Changing a minibinder against a predicted HNH endonuclease

A tryptophan in a loop, with a phenylalanine in another loop and a stretch of polar strand residues nearby, marks this site on a predicted HNH endonuclease. The target sequence may be just one domain of the protein. All structures and binding effects described here came from modelling, and none is an experimental result.

Target: MKEIKLTPEMVLSVVDYNPSSGDFHWRWRQGRERTTLTWNSRFAFKKCSSINSDGYLMIMINGKAYPAHRLAWLIVYGTMPDGFIDHINRVRTDNRISNLRLVTHSENMQNRKIQKNNKSGYRGVSWDAKYGKWRARINASGKCINLGYHDTAELAAAAFEAARIKYHTV

Starting binder, 71 residues: MEELLRRALRVLRREFPSFNGRSGEEVLAAVASMDSPEERRELVRRYLRHFAEMYPSRSVVRIAREALRRR

Co-folded model of the target and the binder:
Amino acid sequence: MKEIKLTPEMVLSVVDYNPSSGDFHWRWRQGRERTTLTWNSRFAFKKCSSINSDGYLMIMINGKAYPAHRLAWLIVYGTMPDGFIDHINRVRTDNRISNLRLVTHSENMQNRKIQKNNKSGYRGVSWDAKYGKWRARINASGKCINLGYHDTAELAAAAFEAARIKYHTV
Amino acid sequence: MEELLRRALRVLRREFPSFNGRSGEEVLAAVASMDSPEERRELVRRYLRHFAEMYPSRSVVRIAREALRRR
């Protein structure tokens, strides 16, 4: 069975995502079939609200259900996360990009226990007193790109490093 | 209700160059074909609320609020 790689474009053809609120909404479906018009009348632009037994928001894309937090990561960063996505405030339906962190990077950092994390010198990472969190930002192509808010400087640094690989091709 | 949606589409296109109004045009067409005034109001209100949240604009928020007041 050939796997179809999910792309941000495929996801954004089905739903809209607001990184600041964490909300997903169904998009209007193309077509004039009666079933399509009925679906649009009932569901278009409604907030996606299907929650699985573990408390995660789930979104059906082309017949397959995906955790919304993984889709949020894909939309913002361009690739599926290599690992598990954790909800920083432990609210599993709060899918603001600033509330999501990649666990695999945390495990890799823990495997380097001898190297204590030093807060001085994290590039692109700053404390944001308004949100009470660490903010990651990266400059790419003359633009400052916001990489979200994180509970620790280490999480913000991980987001910066992932973005550096994506945006700094030179 | 259609007039409110048309106004919102003009605002969104003017204020947000990345805004794709295709779904709004399809909503207008669907609204024009609906028999139920209540269904028309609900669809337009849902559209306006969604896009007021996605594209922060005082003008779009004002239009969305007006849609809640109309019968």

At the start, binder helices 2 and 3 lay against the target's Trp28 and Phe45, and helix 3 continued across Asp16 to Asn18. Each mutant was compared with the template, meaning the best design up to that point.

R40A+E53S ranked better and became the template. In helix 3, neither Arg40 nor Ala40 held a lasting contact. Glu53 had hydrogen-bonded through its backbone to the target's Asn18, but sat near the like charge of target Asp23. Ser53 only grazed Asn18. Relief of repulsion is a plausible reason, although the two changes were not separated.

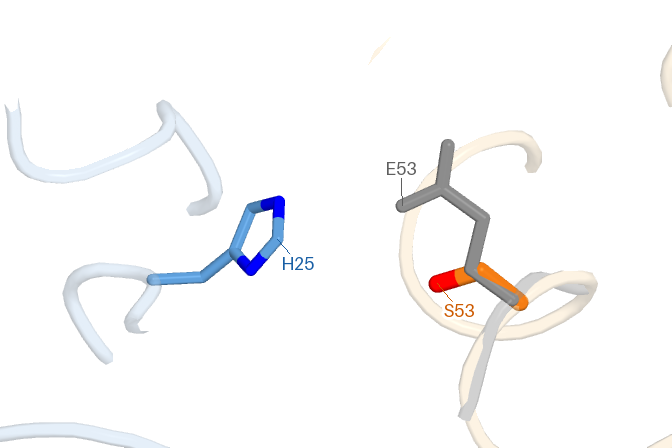
E53S near target His25, with the old side chain gray, the new one orange and the target blue. Dashes in these pictures mark polar contacts in a single prediction; the text follows the consensus of the predictions, so the two can differ.

F19R+H50Y was predicted to be tolerated, ranking about level, and the template stayed. Loop position 19 had no stable contact either way. In helix 3, Tyr50 reproduced the histidine's hydrogen bond to target Asp16 and its packing against Asp16, His25 and Phe45, while binder Phe51 lost contact with Phe45.

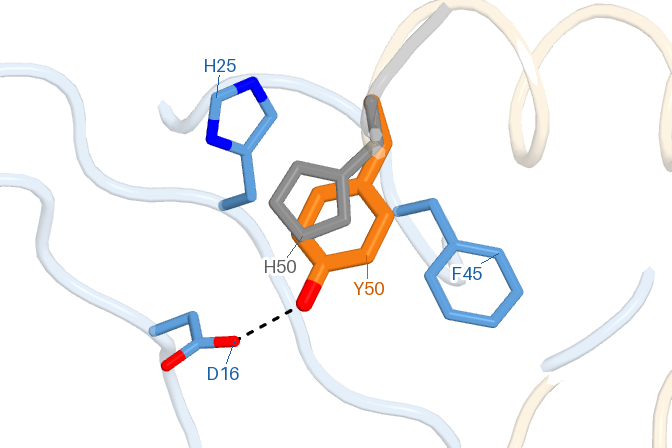
H50Y with target Asp16, His25 and Phe45, the old binder overlaid on the new pose.

R22K+E26G+V27E was predicted to be advantageous and was carried forward. Loop residue Arg22 had only brushed the target's Gln30, whereas Lys22 formed a salt bridge with its Glu9. In helix 2, Gly26 gave up the glutamate's contacts with target Trp28 and bonded to Gln30 through its backbone. Glu27 traded the valine's aromatic packing for a salt bridge with target Arg27. The binder shifted, its Ser18 and Asn20 gaining contacts and its Arg46 losing hydrogen bonds to the target backbone. Complementary charges may have outweighed the lost packing.

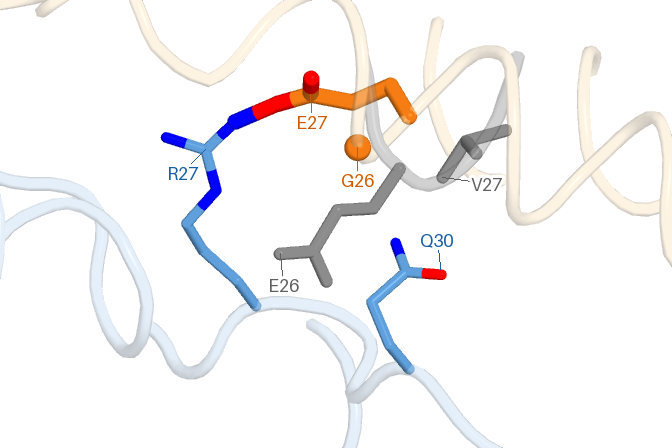
E26G+V27E with target Arg27 and Gln30, the old binder overlaid on the new pose.

S18E+G26E+E27A ranked far worse, and the model could not place it reliably. In the template, loop residue Ser18 had bonded to the backbone of target Tyr17, and Gly26 to Gln30. Alanine could not replace Glu27's salt bridge, though any of the changes might have contributed.

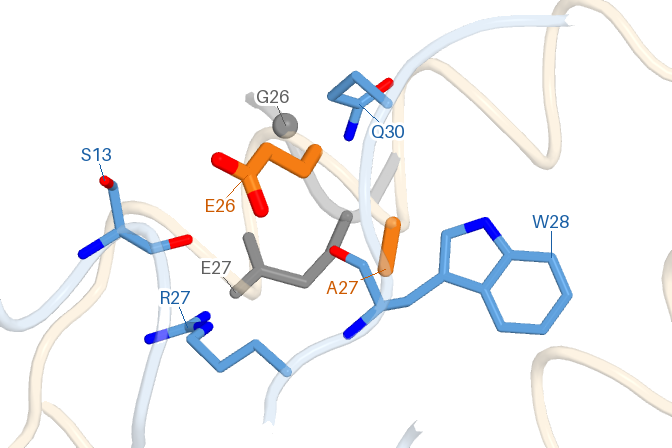
G26E+E27A overlaid on the earlier pose, with target Ser13, Arg27, Trp28 and Gln30.

M54R was predicted to be severely damaging and left the binding mode uncertain. Met54, in helix 3, had rested against the target's Asp16, Tyr17, Asp23 and His25, with a backbone bond to Asn18. Despite the nearby aspartates, this spot seemed to suit a flexible, nonpolar side chain better than a positive charge.

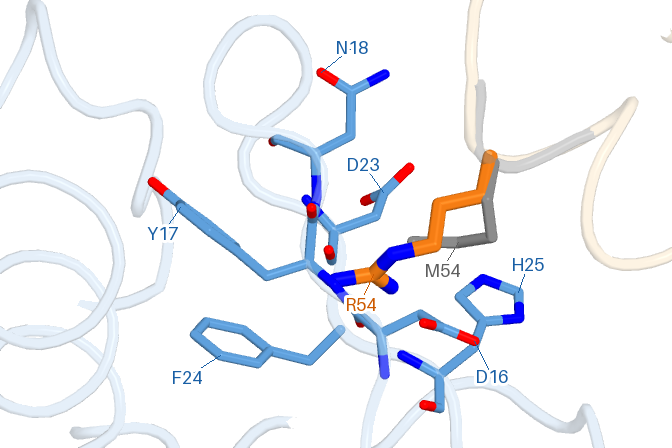
M54R overlaid on the earlier pose, with target Asp16, Tyr17, Asn18, Asp23, Phe24 and His25.

For S18I+K22V+M54Q the ranking was also much worse, with no dependable pose. The changes removed Ser18's hydroxyl and the charge that had paired Lys22 with target Glu9, and put a polar amide in place of Met54. Their separate effects could not be told apart.

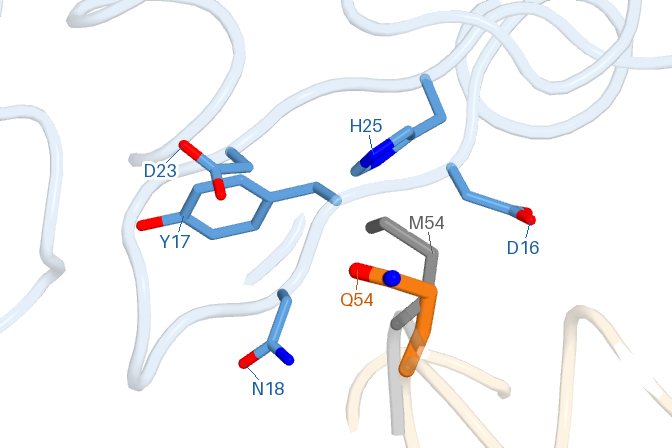
M54Q with target Asp16, Tyr17, Asn18, Asp23 and His25.

F16A+E27I+M54R ranked far below the template and could not be docked with confidence. The binder's loop residue Phe16 had made no lasting target contact, while isoleucine removed Glu27's pairing with target Arg27. M54R had already produced such a drop alone.

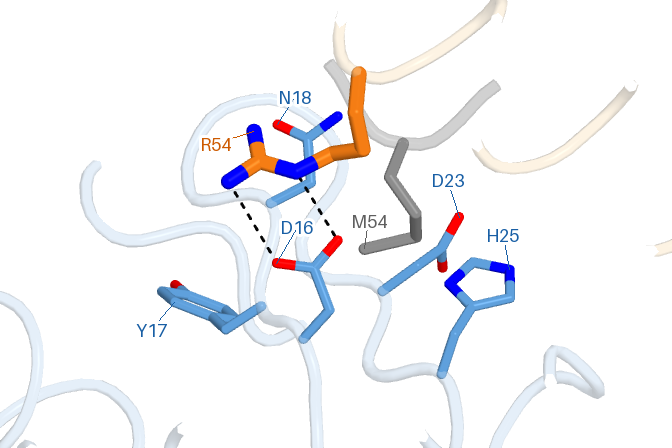
M54R with target Asp16, Tyr17, Asn18, Asp23 and His25.

S23M+F51E was predicted to be highly damaging, and its placement was unresolved. Binder loop residue Ser23 had hydrogen-bonded to target Arg27, a role methionine fills poorly. Phe51 had lightly touched target Asp16, so a glutamate there may have added repulsion.

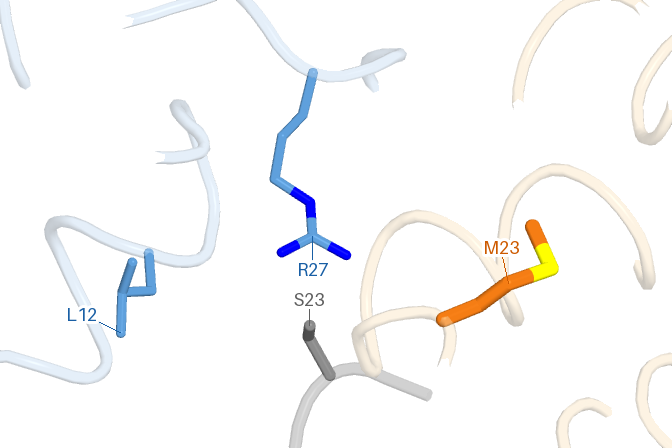
S23M overlaid on the earlier pose, with target Leu12 and Arg27.

K22Y+E27V+L43A ranked much worse, without a trustworthy pose. It removed the charges that had paired with the target's Glu9 and Arg27. It also shortened Leu43 in helix 3, whose nonpolar side chain had covered target Trp28 and Phe45.

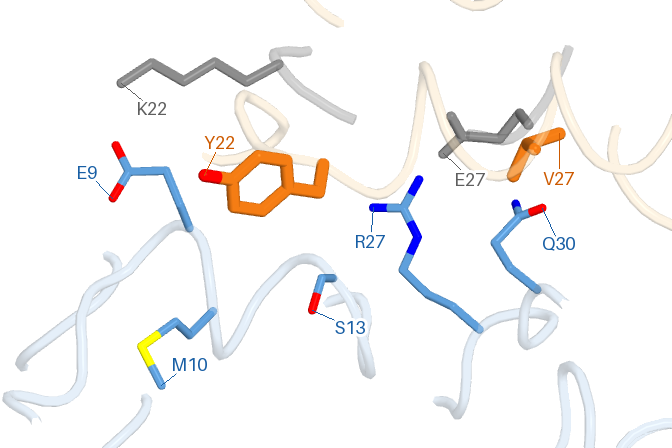
K22Y+E27V overlaid on the earlier pose, with target Glu9, Met10, Ser13, Arg27 and Gln30.

The prediction for L43E+Y55F+P56S was strongly damaging, and no clear binding mode emerged. Glutamate put a charge where Leu43 had met aromatic rings. In the loop after helix 3, Tyr55 had hydrogen-bonded to target Asp16 and the Tyr17 backbone, and phenylalanine lacks its hydroxyl. Pro56 had only skimmed target Asn18, but might have stiffened the loop.

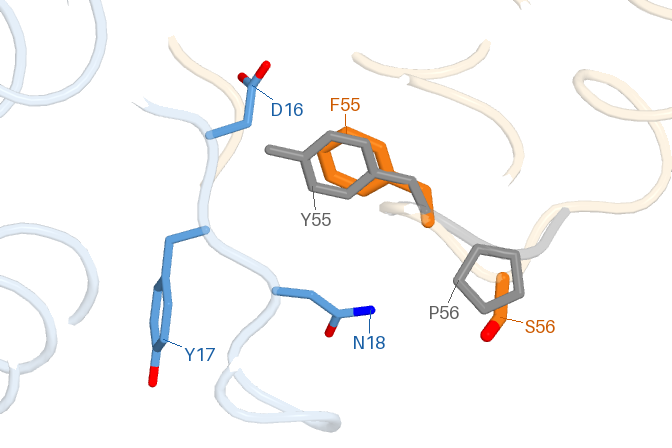
Y55F+P56S overlaid on the earlier pose, with target Asp16, Tyr17 and Asn18.

V11A ranked far better and became the template. Neither side chain at this helix 1 position made steady contact with the target. Elsewhere, binder Asn20 and Arg46 gained hydrogen bonds to the backbones of target Glu9 and Ala44. The backbone bond to target Asn18 passed from Met54 to Ser53, and Ser18 lost its contacts. The smaller residue may have let the binder settle differently, but the contacts did not directly explain so large a gain.

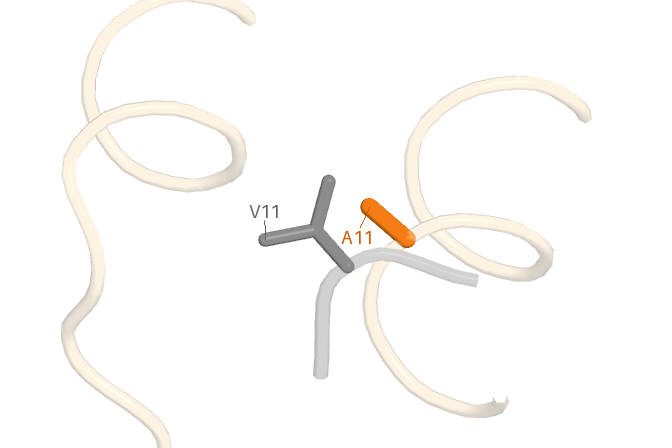
V11A, with no target residue close enough to be drawn.

H50Y+S53E ranked far worse than this template and had no reliable placement. It replaced His50, which had lain against the target's Asp16, His25 and Phe45, and restored the negative charge that had once sat near target Asp23.

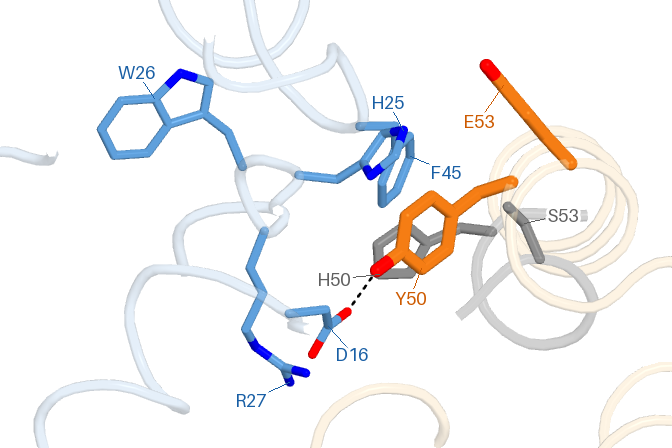
H50Y+S53E with target Asp16, His25, Trp26, Arg27 and Phe45.

A29E+S53E+M54R was predicted to be very damaging, its pose undetermined. Ala29, in helix 2, had held no stable contact. The other changes placed charges where Ser53 had bonded to target Asn18 and Met54 had covered the neighbouring strand residues.

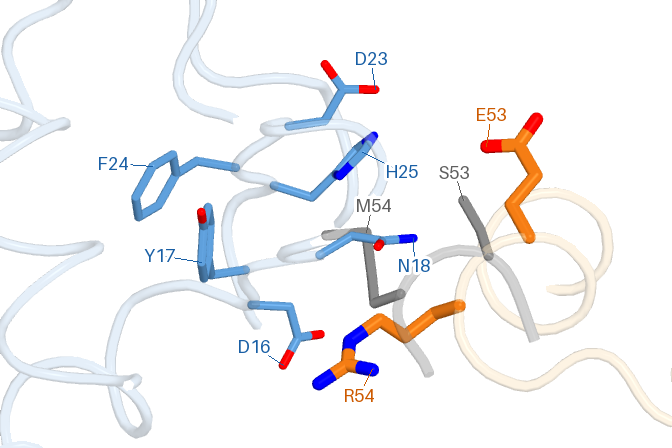
S53E+M54R with target Asp16, Tyr17, Asn18, Asp23, Phe24 and His25.

F19R+G26E+H50Y ranked much worse. Tyr50 kept the histidine's contacts, but Arg19 lost the phenylalanine's faint touch on target Arg27, and Glu26 lost the glycine's bond to target Gln30. The binder shifted. Its Glu27 left Arg27 for Trp28, Asn20 released Glu9, and Arg46 exchanged packing on Phe45 for new bonds to the target backbone.

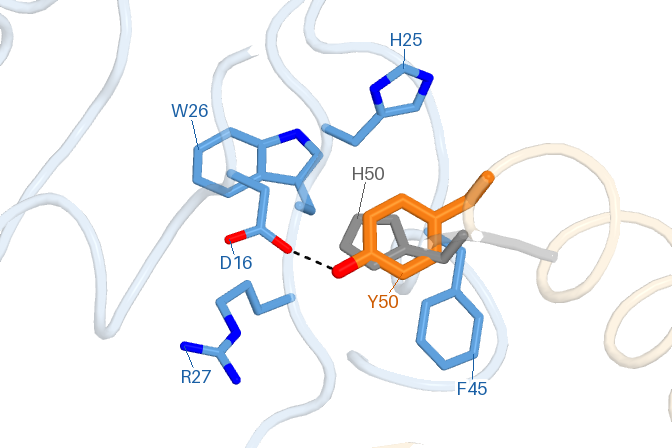
H50Y with target Asp16, His25, Trp26, Arg27 and Phe45.

With F19R+G26E+S53E the ranking again fell far, and the model settled on no credible pose. Glutamates replaced the small residues whose backbones had bonded to target Gln30 and Asn18. The starting binder had accommodated both glutamates, so any penalty from them probably depended on the rest of the design.

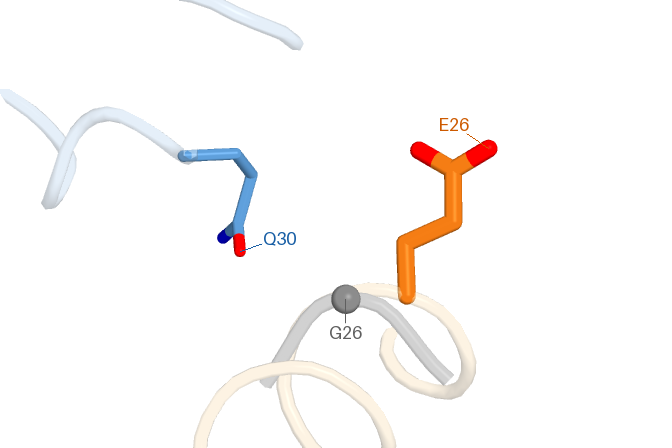
G26E overlaid on the earlier pose, with target Gln30.

H50Y alone was predicted to be severely damaging, leaving the pose in doubt. Tyrosine had matched histidine's contacts with target Asp16, His25 and Phe45 in other mutants, and had been tolerated alongside F19R on an earlier template. The present template perhaps adapted less well to the larger ring.

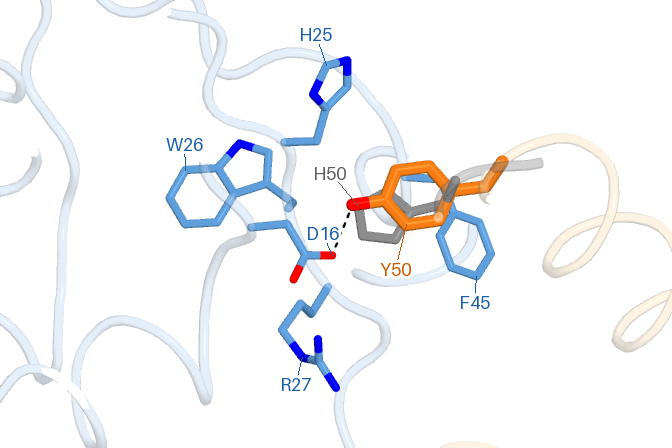
H50Y with target Asp16, His25, Trp26, Arg27 and Phe45.

Y47F ranked far worse. Phe47, in helix 3, still lay against the target's Trp28 and Phe45, but binder Leu43 lost Phe45 and Arg46 lost its bond to the Ala44 backbone. The hydroxyl may have helped position the helix, although no hydrogen bond from it to the target was seen.

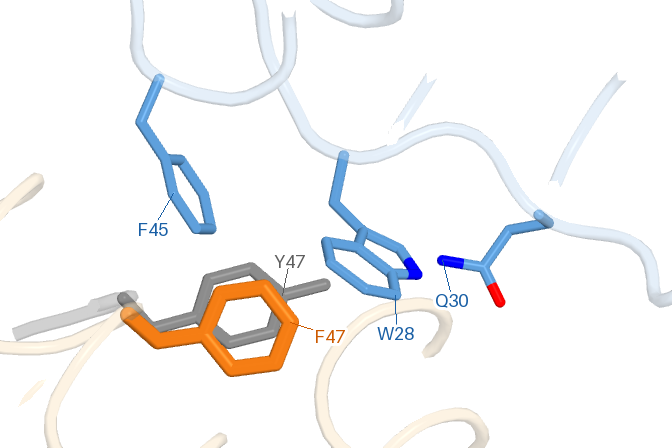
Y47F with target Trp28, Gln30 and Phe45.

The best design overall was the V11A mutant, which carried V11A+R22K+E26G+V27E+R40A+E53S. It ranked far better than the start and had a confidently predicted interface.

Final binder: MEELLRRALRALRREFPSFNGKSGEGELAAVASMDSPEEARELVRRYLRHFASMYPSRSVVRIAREALRRR

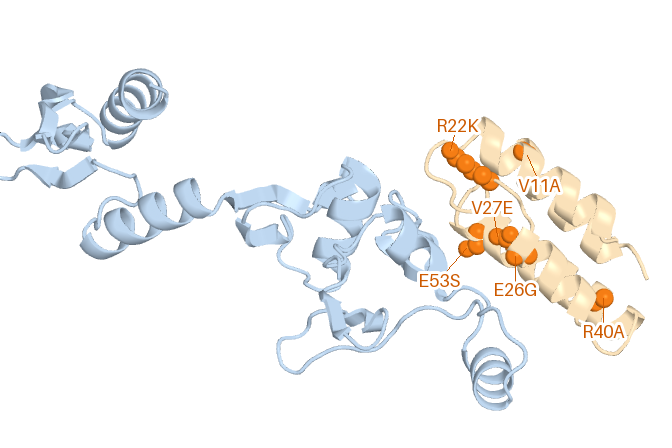
The final complex, with the target pale blue, the binder pale orange and side chains that differ from the start as orange spheres.

The predictions favored a binder that covered the target's Trp28 and Phe45 with nonpolar Leu43 and aromatic Tyr47, with Arg46 reaching the Ala44 backbone. Along the strands they favored His50 and Tyr55 as hydrogen-bond partners for target Asp16, flexible, nonpolar Met54, and a small, neutral residue at 53. Around the target's Glu9, Arg27 and Gln30, they favored polar Asn20, acidic Glu27 and glycine at 26. Away from the interface, alanine was preferred to valine at 11. The clearest changes to avoid, each tested alone, were arginine at 54, phenylalanine at 47 and, in the final context, tyrosine at 50. Glutamate at 26, 43 or 53 and loss of the acid at 27 were also disfavored, but only in combination with other changes.